The target is a DUF4259 domain-containing protein from Microbispora, or possibly one domain of it: MGAWDVGPFDNDPAGGLLDELESVGTDRIPVVLSERFRALIDSAEELDNWDVCEVVAGAALVAHRLSGEIEVSPYAEDFLDAHRFEVTDDLRALAKQSLLRVLKPESNEWYDLWVSSDGMDEVRTELEPFMRVLAGGRDA

The starting design is a helical minibinder of 66 residues: QDERERRRRRRAMNAIRFQFGYAYRKSRENGEGRKYLRRAYNYFSRKYKDDPEVQRYVAEVFEAFQ

Predicted starting complex, target first:
């Protein structure tokens, strides 16, 4: 199963994250996401592919909550419609920091794998709108 | 420690499934045959060369996508 396209929700780890967030309930989603982002940002170990996929999906959820114009998969859209969790500035900042970290190639299995399949440029393009929303910026 | 080792293997097997799934699609889309499948095989074989359980899993998954 693994991954079938370059989007944040086009992989099994992303589906696993959504299942986990569903099970903990709407009011717990921000704290679970915050803990996941912090764990990745603070990690001294190589970032493994599963953890990065979850973090990328989680950051996309945060970005969509902040701007509903950003498209996500139908499955993720159904989740977001059912679970209207709050996004604080701290959660936004953690999501942004996480994406900045995963887009760096050092000690990063996820990055290595996308480069190996010649997919990393498409991945960067796919993540660009989410990064823009999480930065809080708009085109000047 | 046994827990750390089991977690490492679980993470490895998940990454293997991830990459071979995508590599299979990419290889067929580009018309370049098994190029991306072989790259995935080489990457994981080198990374986990000292882990026979992961080595067997890499070989099994690679064969399944032939």

The site on the target combines hydrophobic side chains, including Trp50, Leu113 and Trp114, with many acidic ones, including Asp5, Asp48, Asp118 and Glu122. The binder faces it mainly with its first two helices. Every structure here is a model, and calculation alone decides whether a change strengthens, weakens or maintains binding. Each round alters the binder and is compared with the baseline, the best design so far.

What happens with serine in place of Asn14 and methionine in place of Phe18? On the first helix, Asn14 rests against the target's Trp50, while Phe18 spreads across its Gly2, Ala3, Asn11, Asn49, Cys53 and Trp114.

Result: The pair is predicted to be helpful and becomes the baseline. Ser14 keeps Trp50, Met18 keeps Cys53 and Trp114, and the binder's Arg17 gains a salt bridge to the target's Asp12. Flexible methionine may fit better than a rigid ring, though the two changes share the credit.

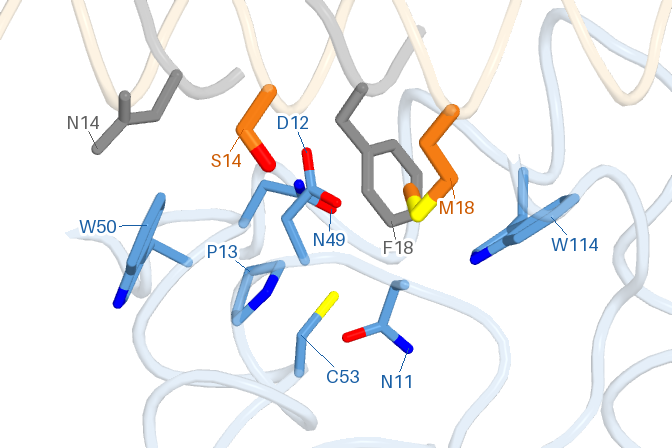
Met18 and Ser14 near the target's Trp50, Cys53 and Trp114, with old side chains gray, new ones orange and target residues blue. Throughout, dashed lines are the polar contacts of just the one model drawn; some don't hold up in repeat predictions, and the text doesn't count them.

How does arginine fare in place of Gln19? The glutamine lies against the target's Leu113 and hydrogen-bonds to its Ser117.

Result: This design is predicted to bind more weakly. Arg19 forms hydrogen bonds with the target's Ser116 but leaves Leu113, which suggests that polar contacts here do not repay the loss of hydrophobic packing.

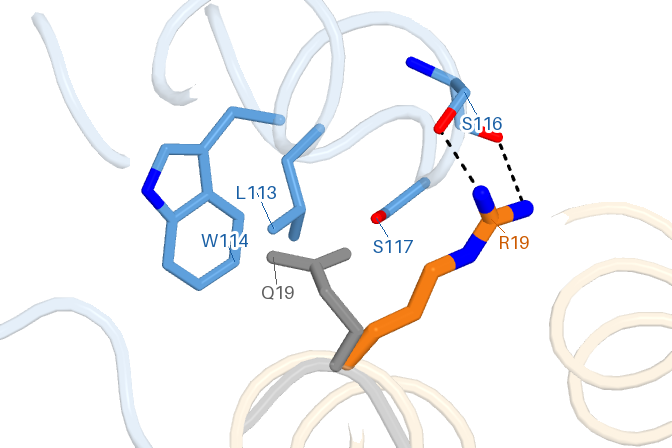
Arginine in place of Gln19, with the target's Leu113, Ser116 and Ser117.

What about valine in place of Ala15, whose methyl group meets the target's Asn49?

Result: The calculation strongly disfavors it. Val15 still touches Asn49, but the binder's Ser14 loses its packing on the target's Trp50. The branched side chain probably lacks room and displaces the helix.

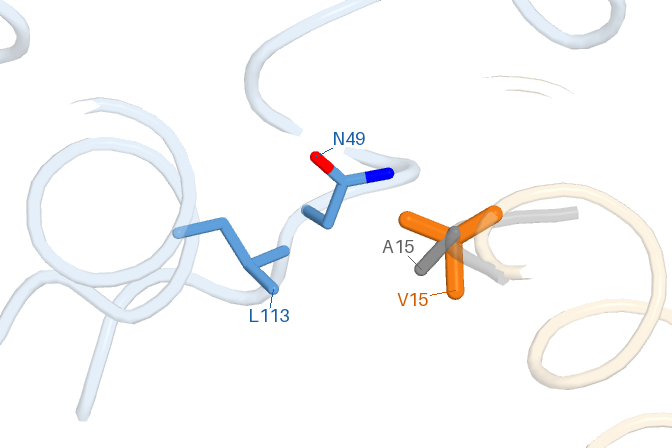
Valine in place of Ala15, beside the target's Asn49 and Leu113.

What follows from phenylalanine in place of Tyr22 and leucine in place of Arg25? Tyr22 lies among the target's Val6, Trp114, Ser117 and Gly119 and hydrogen-bonds to Glu122. Arg25 forms salt bridges with the target's Asp5 and Glu122.

Result: The pair is predicted to be very damaging, and no reliable bound arrangement emerges. Both changes remove polar links to acidic residues, and this round cannot tell them apart.

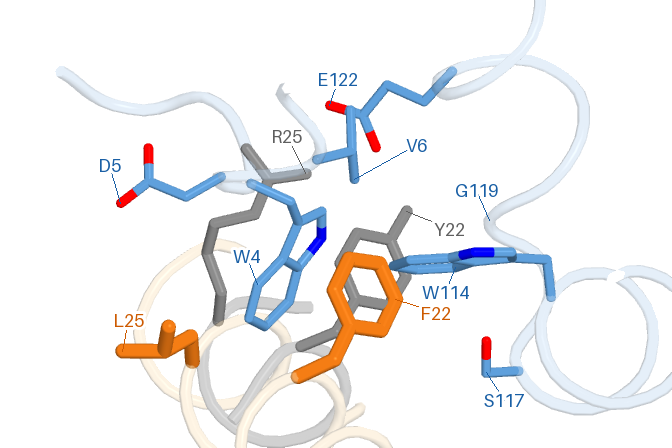
Phe22 and Leu25 with the target's Asp5, Val6, Trp114 and Glu122.

And phenylalanine in place of Tyr22 alone? This removes only the hydroxyl that reaches the target's Glu122.

Result: The change is predicted to be advantageous and joins the baseline. The ring keeps its neighbors and adds the target's Asp118, its backbone hydrogen-bonds to that of Trp4, and the binder's Lys26 now pairs with Glu122. A lysine may be the better partner for that acid. The previous round's loss therefore points to the replacement of Arg25.

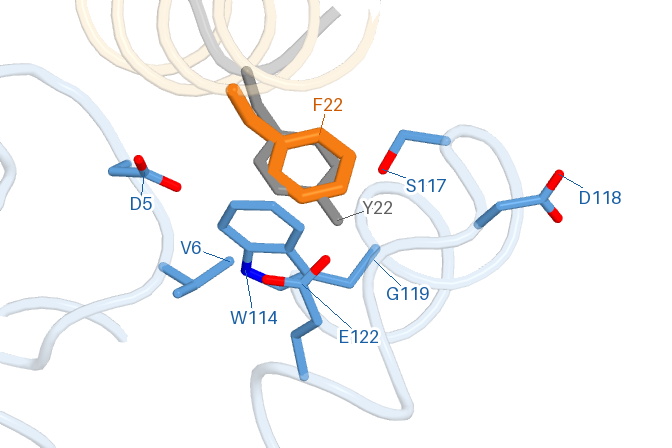
Phenylalanine in place of Tyr22, among the target's Val6, Trp114, Asp118 and Glu122.

What do tyrosine in place of Arg25 and isoleucine in place of Lys26 do? Both original residues form salt bridges to the target's Glu122, and Arg25 also holds Asp5.

Result: Binding is predicted to be much weaker, and the model cannot place the binder with confidence. This acidic patch likely needs a positive partner, which neither replacement supplies.

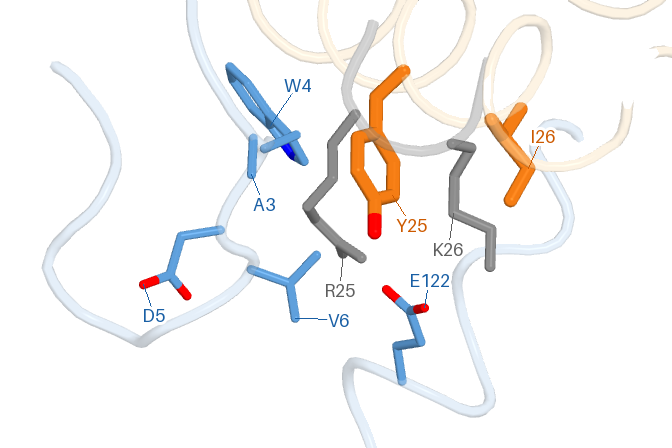
Tyr25 and Ile26 near the target's Asp5 and Glu122.

How does the target respond to lysine in place of both Met18 and Gln19? Met18 contacts its Asn11, Cys53 and Trp114, and Gln19 contacts Leu113, Trp114 and Ser117.

Result: The pair is predicted to be very harmful, leaving no dependable docking. Although the target is acidic overall, this patch is largely hydrophobic, and burying charges against it is probably costly.

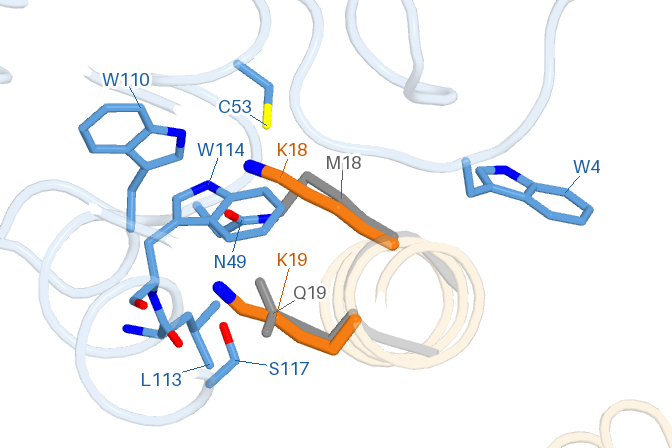
Lys18 and Lys19, overlaid on the baseline's pose, with the target's Cys53, Leu113 and Trp114.

What comes of leucine in place of both Arg10 and Met18, histidine in place of Arg25, and serine in place of Arg39? Arg10 leans on the target's Trp50 and Met18 on its Cys53 and Trp114. Arg25 pairs with Asp5 and Glu122, and Arg39, on the second helix, with Asp118.

Result: The set is strongly disfavored by the calculation, which finds no convincing complex. Losing salt bridges on both helices is a plausible cause, but the effect of Leu18 cannot be separated out.

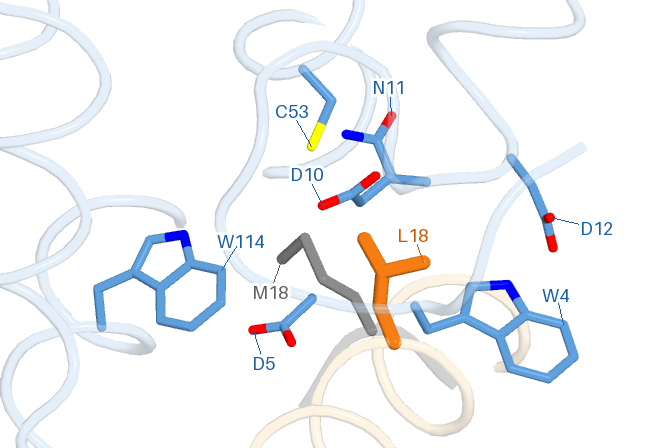
Leucine in place of Met18, overlaid on the baseline's pose, with the target's Asn11, Cys53 and Trp114.

What about leucine in place of Gln19, which touches the target's Leu113 and Trp114 and hydrogen-bonds to Ser117?

Result: The change is predicted to be tolerated, with about the same binding, and the baseline stays. Leu19 keeps Leu113 and Trp114 without the hydrogen bond. Taken with the arginine result, this suggests that packing is what matters most here.

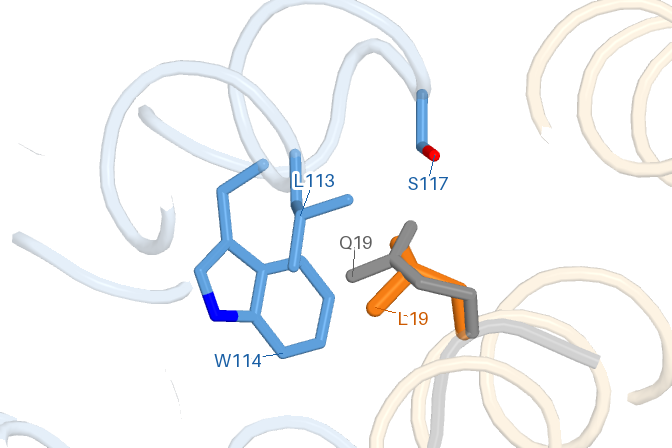
Leucine in place of Gln19, with the target's Leu113, Trp114 and Ser117.

How does leucine fare in place of Ala15, which in this baseline only grazes the target's Asn49 and Leu113?

Result: It is predicted to be very damaging. Leu15 packs against both, but the binder's Ser14, Arg17 and Met18 lose the target's Pro13, Trp4 and Cys53, respectively. Like valine, it seems to wedge the helix out of position, so a light contact need not mean spare room.

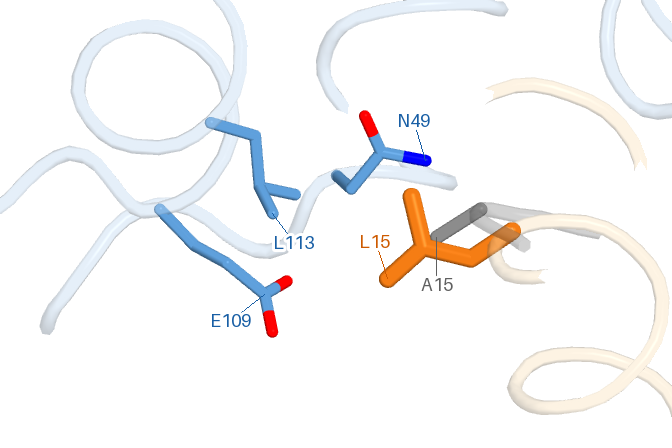
Leucine in place of Ala15, near the target's Asn49, Glu109 and Leu113.

What happens on the second helix with methionine in place of Tyr36 and isoleucine in place of Arg39? Tyr36 brushes the target's Ser117, and Arg39 pairs with its Asp118.

Result: The design is predicted to bind more weakly. Met36 makes the same faint contact, while Ile39 has no lasting partner, so the missing salt bridge is the likelier cause.

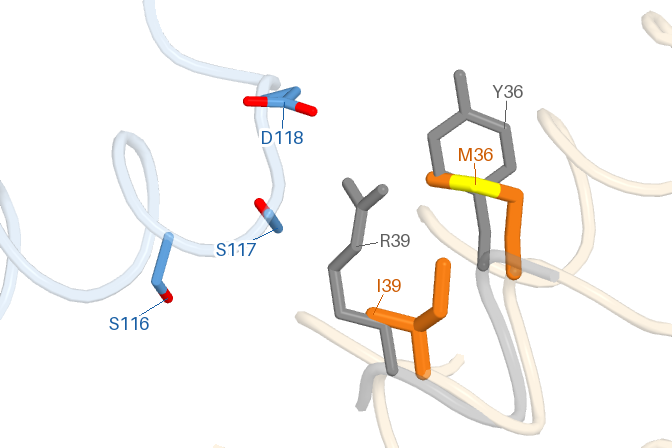
Met36 and Ile39 with the target's Ser116, Ser117 and Asp118.

What about glutamate in place of Arg11 and tyrosine in place of Arg39? Arg11 lies on the target's Trp50 and forms salt bridges with Asp48 and Asp51, while Arg39 pairs with Asp118.

Result: The calculation strongly disfavors the pair and gives no trustworthy placement. Glu11 would face acids that repel it, and Tyr39 cannot form a salt bridge. Both may contribute.

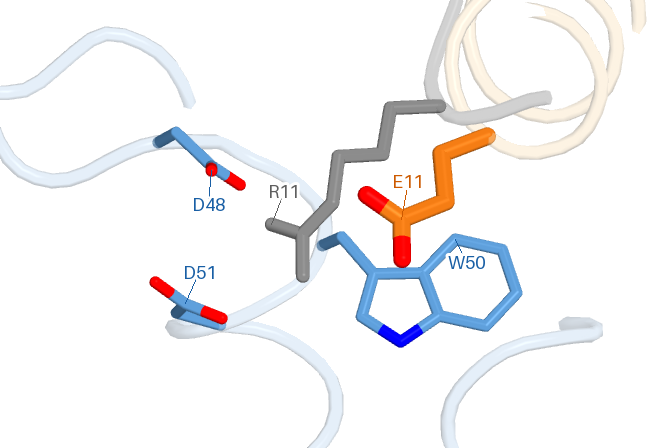
Glutamate in place of Arg11, with the target's Asp48, Trp50 and Asp51.

What do phenylalanine in place of Met18 and serine in place of Gly21 bring? Met18 sits against the target's Asn11, Cys53 and Trp114, and Gly21 just reaches its Trp4.

Result: The pair is predicted to be very harmful. Phe18 keeps Trp114 but trades Asn11 and Cys53 for Asp5, and Ser21 makes no stable contact. The binder's Arg10, Ser14 and Arg17 also lose packing. Added bulk at either position may shift the helix.

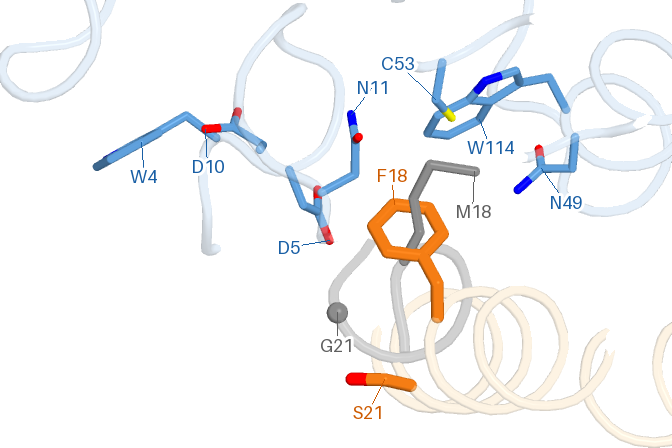
Phe18 and Ser21 near the target's Trp4, Asp5, Cys53 and Trp114.

What follows from leucine in place of Gln19, alanine in place of Phe20, isoleucine in place of Arg39 and glutamine in place of Val61? Gln19 contacts the target's Leu113, Trp114 and Ser117, and Arg39 its Asp118. Phe20 and Val61 have no steady partner on the target.

Result: Predicted binding is much weaker. Leu19 packs as it did when tolerated alone, Ile39 touches the target's Ser116 with no salt bridge, and Gln61 skims its Met1. Beyond the lost charge, removing hydrophobic side chains at 20 and 61 may loosen the binder's own fold.

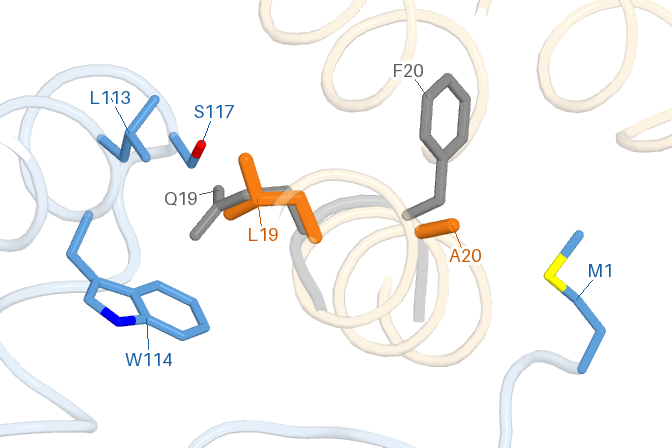
Leu19 and Ala20 with the target's Met1, Leu113, Trp114 and Ser117.

What follows from leucine in place of Gln19, valine in place of both Ala40 and Tyr43, and alanine in place of Glu53? Gln19 has the same partners, and Tyr43 lies on the target's Leu113 and Ser116. Ala40 and Glu53 make no steady contact across the interface.

Result: This design is predicted to bind more tightly, and all four changes enter the baseline. Leu19 covers the target's Leu113, Trp114 and Ser117, Val40 brushes Ser117, and Val43 keeps Ser116. The binder's Arg39 and Lys47 gain packing against the target. The second helix may settle closer, but no single change can be credited.

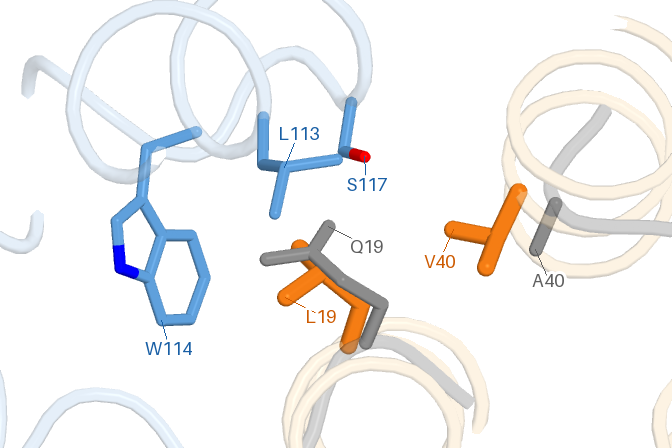
Leu19 and Val40 beside the target's Leu113, Trp114 and Ser117.

How do histidine in place of Met18 and aspartate in place of Lys26 fare? Met18 contacts the target's Asn11, Cys53 and Trp114, and Lys26 pairs with its Glu122.

Result: They are predicted to be very damaging. His18 hydrogen-bonds to the target's backbone at Asp5 and Asp10 but loses Cys53. Asp26 gives up the salt bridge and sits near the target's Asp118. Repulsion and poorer packing probably outweigh the new bonds.

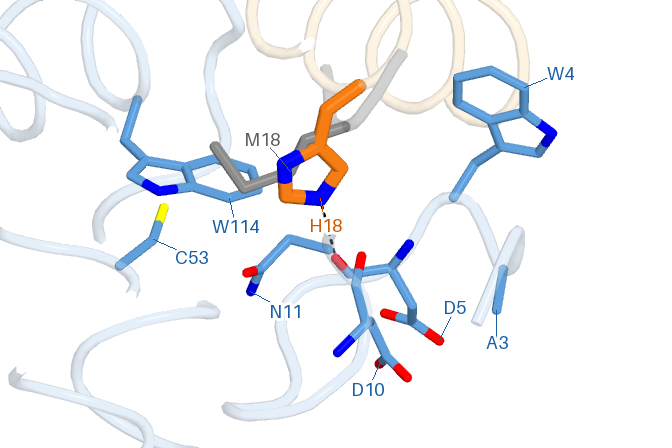
Histidine in place of Met18, with the target's Asp5, Asp10, Cys53 and Trp114.

What about alanine in place of Arg4 and glutamate in place of Arg10? Arg4 has no regular contact with the target, and Arg10 rests on its Trp50.

Result: The pair is predicted to be harmless, with no clear gain, so the baseline stands. Glu10 still lies on Trp50. Neither arginine formed a salt bridge to the target, which may explain why their charges are dispensable.

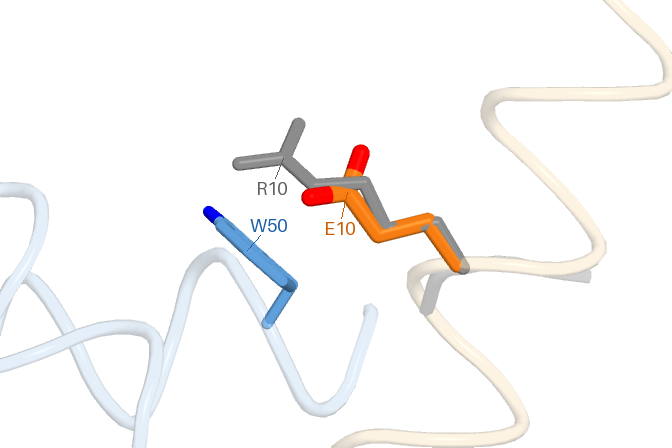
Glutamate in place of Arg10, beside the target's Trp50.

What happens with alanine in place of Arg10, Arg11 and Val40, and glycine in place of Ala15? Both arginines touch the target's Trp50, and Arg11 pairs with Asp48 and Asp51. Ala15 meets the target's Asn49, and Val40 grazes Ser117.

Result: The set is disfavored by the calculation. Ala11 keeps Trp50 but loses the salt bridges, Ala10 and Gly15 make only faint contact, and Ala40 has none that lasts. The lost bridges are a likely cause, and glycine may also destabilize the helix.

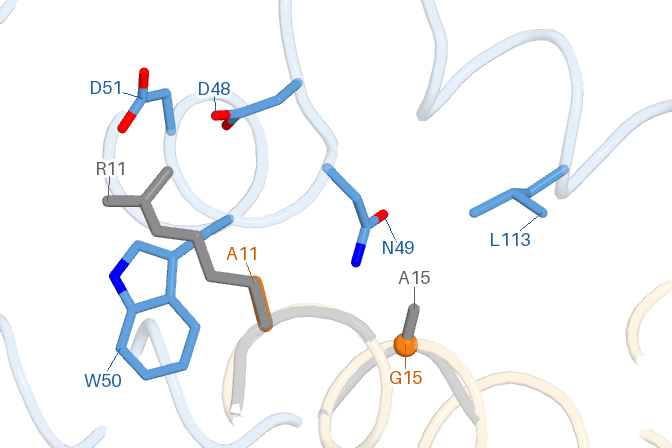
Ala11 and Gly15 near the target's Asp48, Asn49, Trp50 and Asp51.

What does aspartate do in place of Ser27, a first-helix residue with no steady contact on the target?

Result: It is predicted to be harmful. Asp27 also stays clear of the target, while the binder's Ser14 shifts from the target's Pro13 to Asp12. These contacts do not explain the loss.

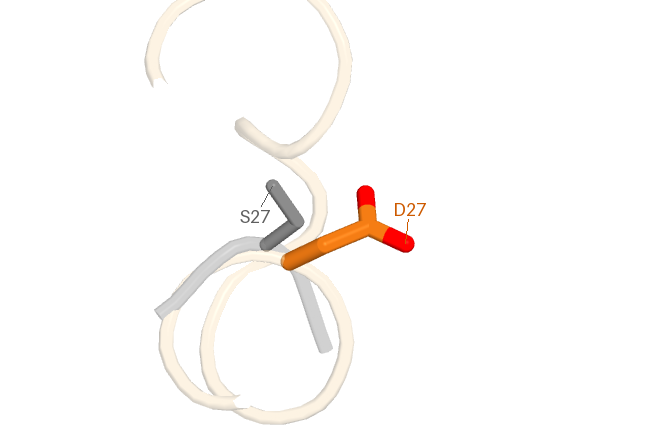
Aspartate in place of the binder's Ser27.

The best design overall carries Ser14, Met18, Leu19, Phe22, Val40, Val43 and Ala53. It has a confidently modelled interface and is predicted to bind much more tightly than the start.

Its sequence is: QDERERRRRRRAMSAIRMLFGFAYRKSRENGEGRKYLRRVYNVFSRKYKDDPAVQRYVAEVFEAFQ

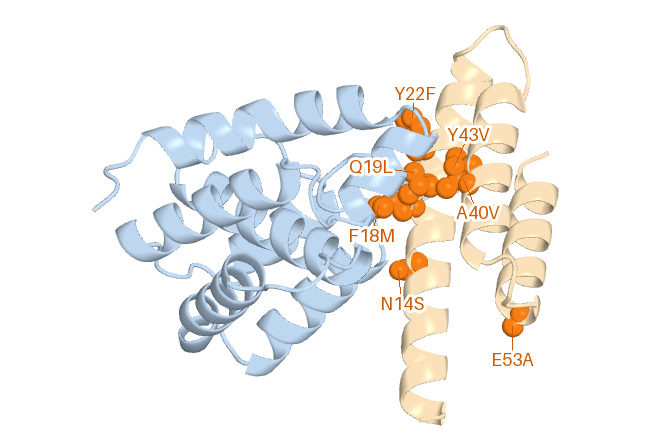
The final complex, with the target pale blue, the binder pale orange and side chains that differ from the start as orange spheres.

For this target, the predictions favor a hydrophobic center ringed by well-placed positive charges. The binder's Met18, Leu19 and Phe22 surround the target's Trp114, with glutamine also serviceable at 19, and Phe44 covers the target's Leu113. Position 15 does best as alanine, and the best design also keeps small residues at 14 and 21. Around this center, the binder's Arg11 pairs with Asp48 and Asp51, Arg25 with Asp5 and Glu122, Lys26 with Glu122, and Arg39 with Asp118. Arg17 and Lys47 add salt bridges to the target's Asp12 and Glu109, though neither was varied. The calculations argue against bulk at 15, charges in the hydrophobic center, and neutral or acidic replacements for the salt-bridging residues, while the charges at 4 and 10 appear free to change.